Engineer: The surface our nanobody covers is a patch of strands and loops, mixing hydrophobic and charged side chains, on the ATP synthase epsilon chain from Verrucomicrobiota.

Target: MRVFSLIVRDPTHVIRRDDVVSFVGADASGSFGILAGHERFLTSLRFGLARFRIAGDDGINYLALASGLLSFRENTATICTQHFFLDRDRDRIAQALEGEIKREEADLREMHTIARNLEREMLRRLWELGRTAPRRVL

Starting nanobody: QVQLVESGGGLVQPRGSLRLSCAASGFTFSDEFMSWYRQAPGKEREMVSTISSNGKRTNYSDSVKGRFTISRDNAKNTVYLHMNSLKPEDTAVYYCNANGGFGFPWGQGTQVTVSS

Numbering runs sequentially along each chain, without an antibody scheme. How should I read the results?

Analyst: All structures and binding outcomes here are computed estimates, with nothing measured. Each step is compared with the incumbent, the best design so far.

Engineer: What does N54T do in CDR2?

Analyst: It scores about level, so the incumbent stays. Asn54 hydrogen-bonds to the backbone of target Ala28 and Ser29. Threonine drops the Ala28 bond but adds one to Ser29, which binder Lys56 now touches too, apparently an even trade.

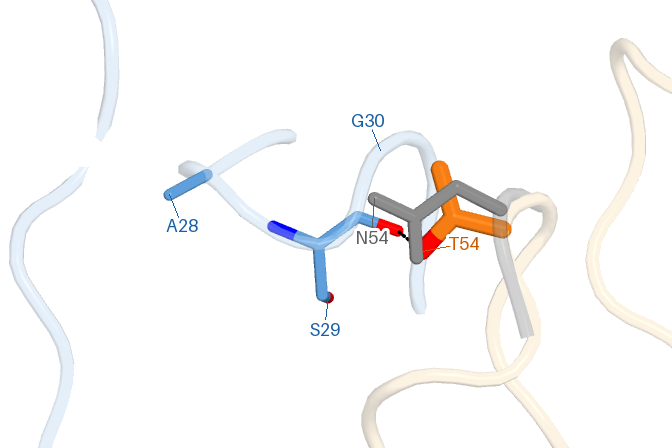
N54T beside target Ala28, Ser29 and Gly30, with the old side chain gray, the new one orange and target residues blue. Dashes in these pictures mark polar contacts in a single prediction; the text follows the consensus of the predictions, so the two can differ.

Engineer: And F33S in CDR1 with G103S in CDR3?

Analyst: That is a poorer predicted binder. Phe33 lies against target Val24, Phe32 and Gly33, whereas serine meets Ser31 and Phe32. Binder Ser103 only grazes target Ile60. Lost hydrophobic cover may matter, but neither mutation is isolated.

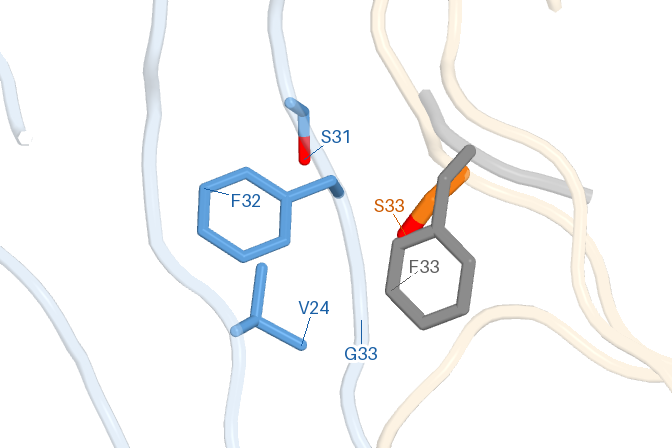
F33S with target Val24, Ser31, Phe32 and Gly33.

Engineer: What about F33T alone?

Analyst: It scores far below the incumbent. No reliable bound arrangement emerges, so its contacts are unknown. I infer that a small polar group cannot replace the ring against target Val24 and Phe32.

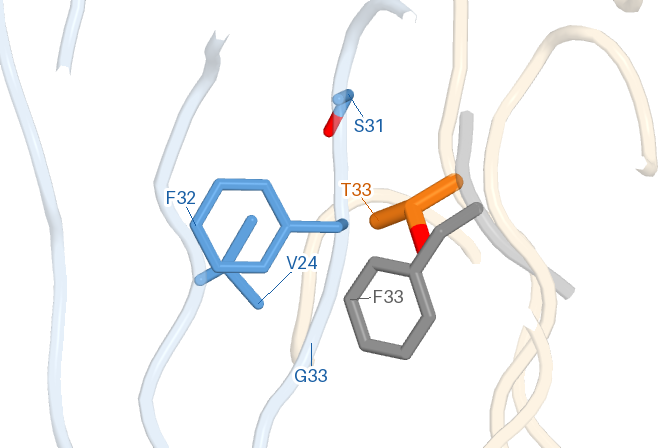
F33T near target Val24, Phe32 and Gly33.

Engineer: How does F102L fare in CDR3?

Analyst: It is predicted to impair binding. Phe102 spans target Val24, Arg51, Phe52, Arg53 and Ile60, while leucine keeps only Arg51. The nanobody shifts, losing framework contacts with target Leu35 and Met1. The broad ring may help seat it.

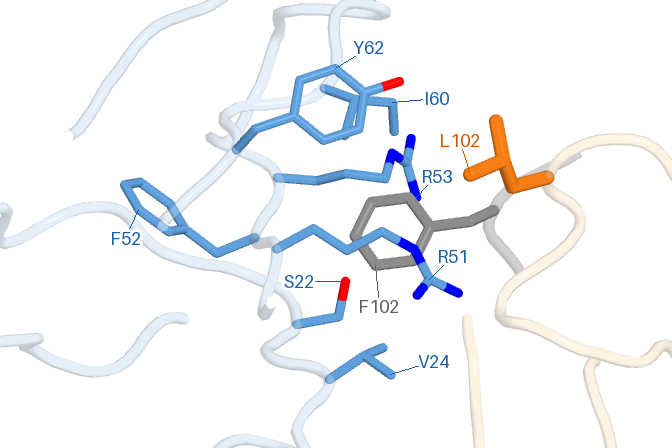
F102L among target Val24, Arg51, Phe52, Arg53 and Ile60.

Engineer: And P105R, further along that loop?

Analyst: Predicted binding is essentially unchanged, and proline stays. Neither side chain holds a lasting target contact. Elsewhere, binder Glu32 gains a salt bridge to target Arg51, binder Asn99 rearranges its hydrogen bonds, and binder Phe102 leaves target Arg53. These changes may cancel.

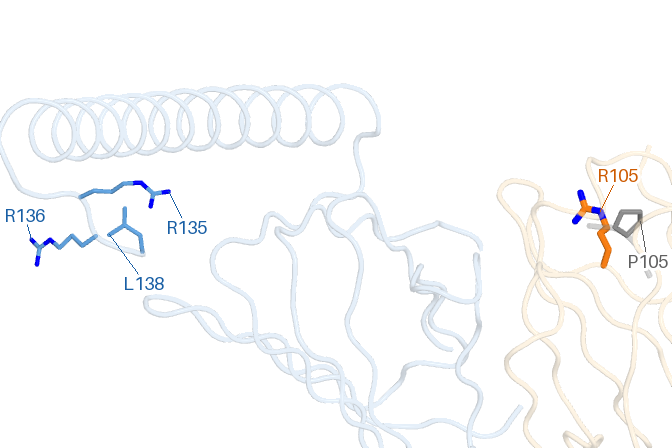
P105R with target Arg135, Arg136 and Leu138.

Engineer: What happens with N99T, also in CDR3?

Analyst: It scores below the incumbent. Asn99 hydrogen-bonds to target Arg51, while threonine merely brushes that residue and Val24. Its hydroxyl probably lacks the reach.

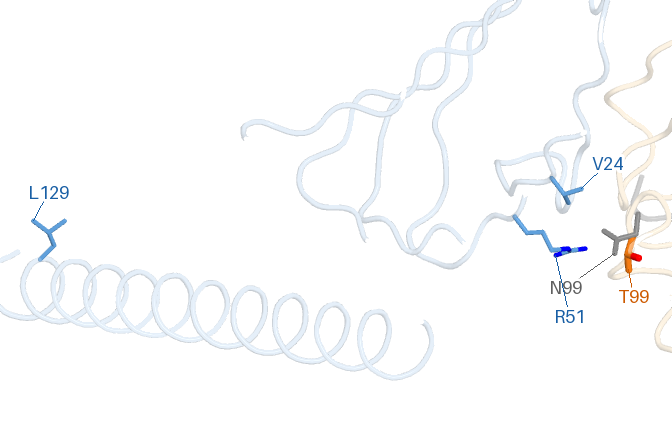
N99T near target Val24, Arg51 and Leu129.

Engineer: And next door, G100L?

Analyst: That is a much poorer predicted binder. Gly100 lightly touches target Ser22 and Leu35, and the leucine variant cannot be placed with confidence. Space may be tight, or the loop may need glycine's backbone freedom.

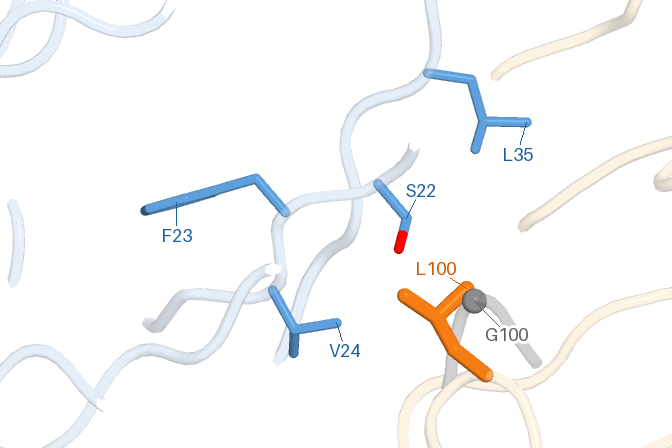
G100L beside target Ser22, Phe23, Val24 and Leu35.

Engineer: Suppose a step pairs F33I with G101E in CDR3.

Analyst: It is predicted to impair binding severely, and yields no trustworthy complex. The ring covering target Val24, Phe32 and Gly33 is gone, and a charge replaces a glycine that had no stable contact. Either could be responsible.

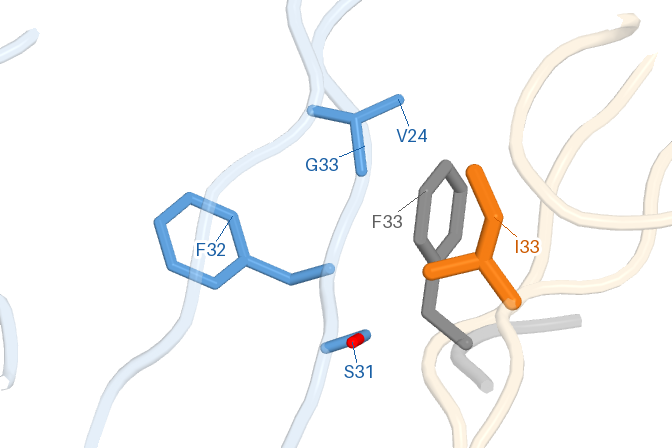
F33I with target Val24, Phe32 and Gly33.

Engineer: What about R57H in CDR2 with F102Q?

Analyst: The pair scores below the incumbent. Arg57 forms a salt bridge with target Asp27, hydrogen-bonds to Thr43 and rests on Phe41. Histidine retains only Phe41. Binder Gln102 keeps just target Arg53 and Ile60, and the nanobody shifts, losing framework contacts. Both mutations plausibly contribute.

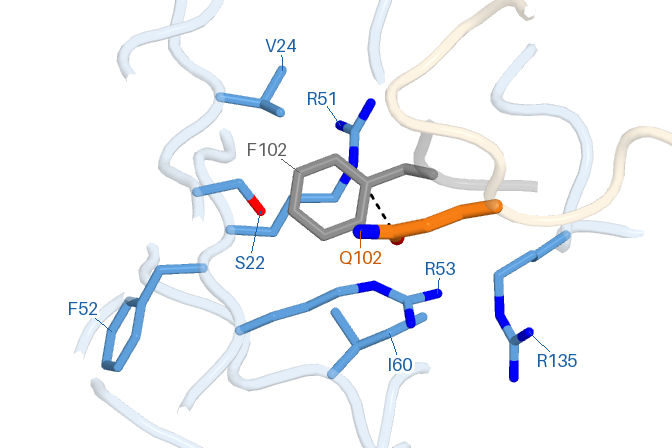
F102Q among target Val24, Arg51, Arg53 and Ile60.

Engineer: And N54K with P105M?

Analyst: Together they make a poorer predicted binder. Lys54 keeps the backbone bond to target Ser29 and touches Gly30, but loses Ala28 and brings positive charge near target Arg46. Binder Met105, like proline, finds no steady partner. Repulsion is a possible cause, though not isolated.

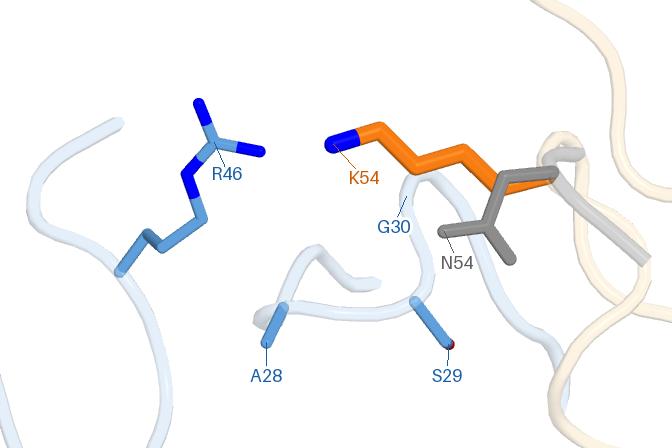
N54K near target Ala28, Ser29, Gly30 and Arg46.

Engineer: How does R57Y do by itself?

Analyst: It scores far below the incumbent, with no dependable placement on the target. Tyrosine cannot reproduce arginine's salt bridge to target Asp27, which suggests that charge and reach matter here.

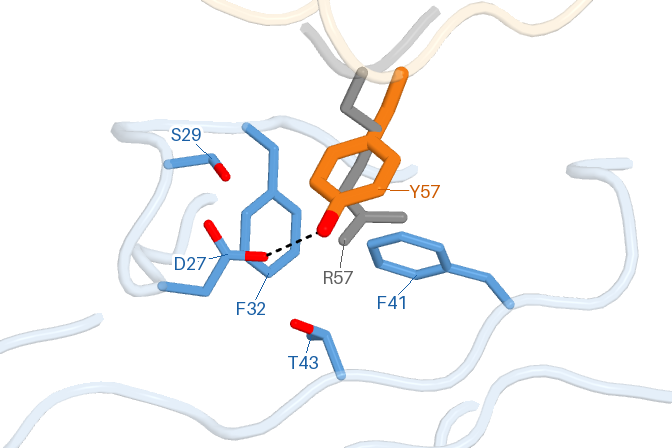
R57Y with target Asp27, Phe41 and Thr43.

Engineer: What of F33V with G103F?

Analyst: That step is predicted to impair binding. Val33 touches target Val24, Ser31 and Phe32 but loses Gly33. Binder Phe103 reaches target Ile60 and Tyr62, where glycine had no steady contact. The nanobody shifts, gaining a salt bridge to target Arg2 while losing contacts with Leu35, Met1 and the Ser29 backbone. The contacts single out no cause.

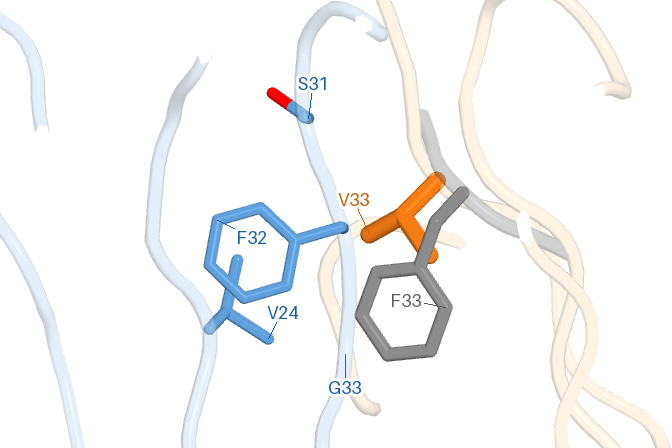
F33V beside target Val24, Ser31, Phe32 and Gly33.

Engineer: And E32R in CDR1?

Analyst: It is a poorer predicted binder. Glu32 only skims target Arg51, but arginine puts a like charge beside it, and the two probably repel.

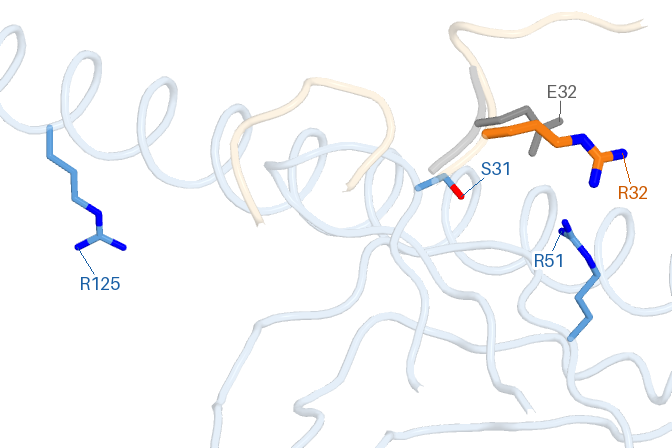
E32R near target Ser31, Arg51 and Arg125.

Engineer: What does N99D do?

Analyst: It scores above the incumbent and replaces it. Asparagine's hydrogen bond to target Arg51 gives way to salt bridges with Arg51 and Arg53, and binder Phe102 picks up target Val21. Aspartate keeps roughly asparagine's shape, unlike threonine, and adds a charge that seems to suit this basic patch.

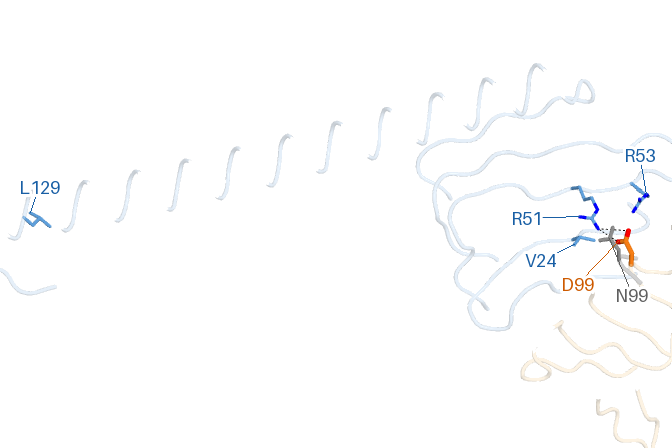
N99D with target Val24, Arg51 and Arg53.

Engineer: With Asp99 carried forward, what about S52Y and S53N in CDR2?

Analyst: They are predicted to improve binding greatly, and both join the incumbent. Ser52 hydrogen-bonds to target Ser29 and touches Phe32. Tyrosine instead bonds to target Asp27 and lies along Ser29, Gly30, Ser31 and Phe32. Binder Asn53 preserves serine's bonds to target Ser31.

Elsewhere, binder Glu46 gains a salt bridge to target Arg2, and binder Met47 and Lys56 meet target His38 and Ser29 respectively. Binder Asn54 gives up its earlier Ala28 and Ser29 contacts. Tyrosine's wider coverage is a plausible explanation, but the credit belongs to the pair.

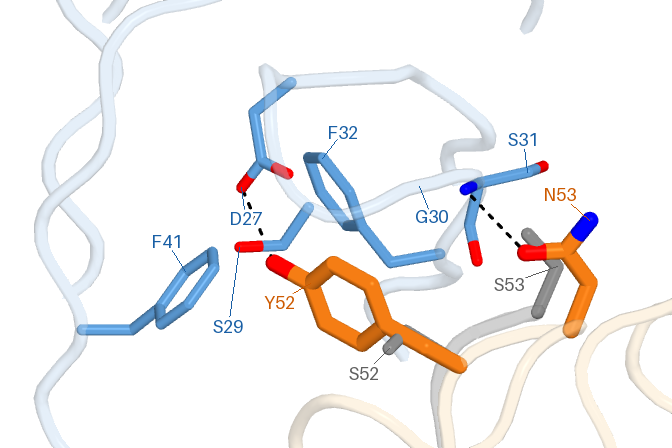
S52Y and S53N beside target Asp27, Ser29, Gly30, Ser31 and Phe32.

Engineer: From there, what about Y52F with G100A?

Analyst: That scores far below the incumbent and gives no credible bound structure. Phenylalanine lacks the hydroxyl for bonding to target Asp27, and alanine adds bulk where glycine grazes target Leu35. Given G100L, I cannot blame the hydroxyl alone.

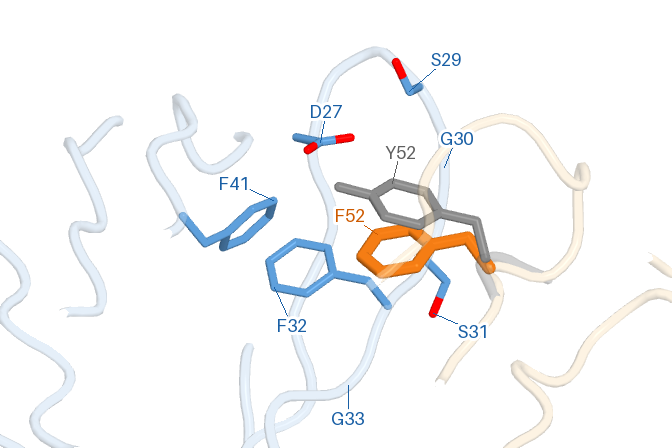
Y52F laid onto the earlier design's pose, with target Asp27, Ser29 and Phe32.

Engineer: Which design comes out best overall?

Analyst: The one carrying S52Y, S53N and N99D. It is a far better predicted binder than the start, with a confidently modelled interface.

Final nanobody: QVQLVESGGGLVQPRGSLRLSCAASGFTFSDEFMSWYRQAPGKEREMVSTIYNNGKRTNYSDSVKGRFTISRDNAKNTVYLHMNSLKPEDTAVYYCNADGGFGFPWGQGTQVTVSS

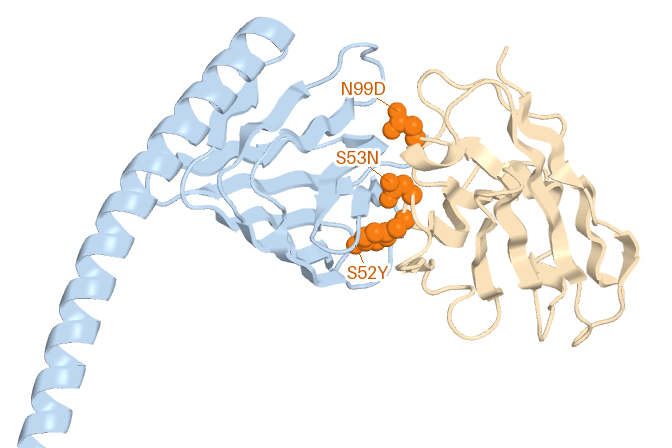
The whole final complex, target pale blue and binder pale orange, with the S52Y, S53N and N99D side chains as orange spheres.

Engineer: So what does this target want from a binder?

Analyst: The predictions favor matched charges, with binder Asp99 facing target Arg51 and binder Arg57 facing target Asp27. They also favor aromatic rings. In the final model, binder Phe33 covers target Phe32 and Gly33, and binder Phe102 meets target Met1, Val21, Ser22 and Arg53. Binder Tyr52 and Asn53 together supply packing and hydrogen bonds along the target stretch from Asp27 to Phe32. The framework adds salt bridges to target Arg2 and Glu39, though no step tests them.

The predictions argue for keeping binder Gly100, and against shrinking the rings at binder positions 33 and 102, removing the charge at 57, or placing positive charge near target Arg51 and possibly Arg46.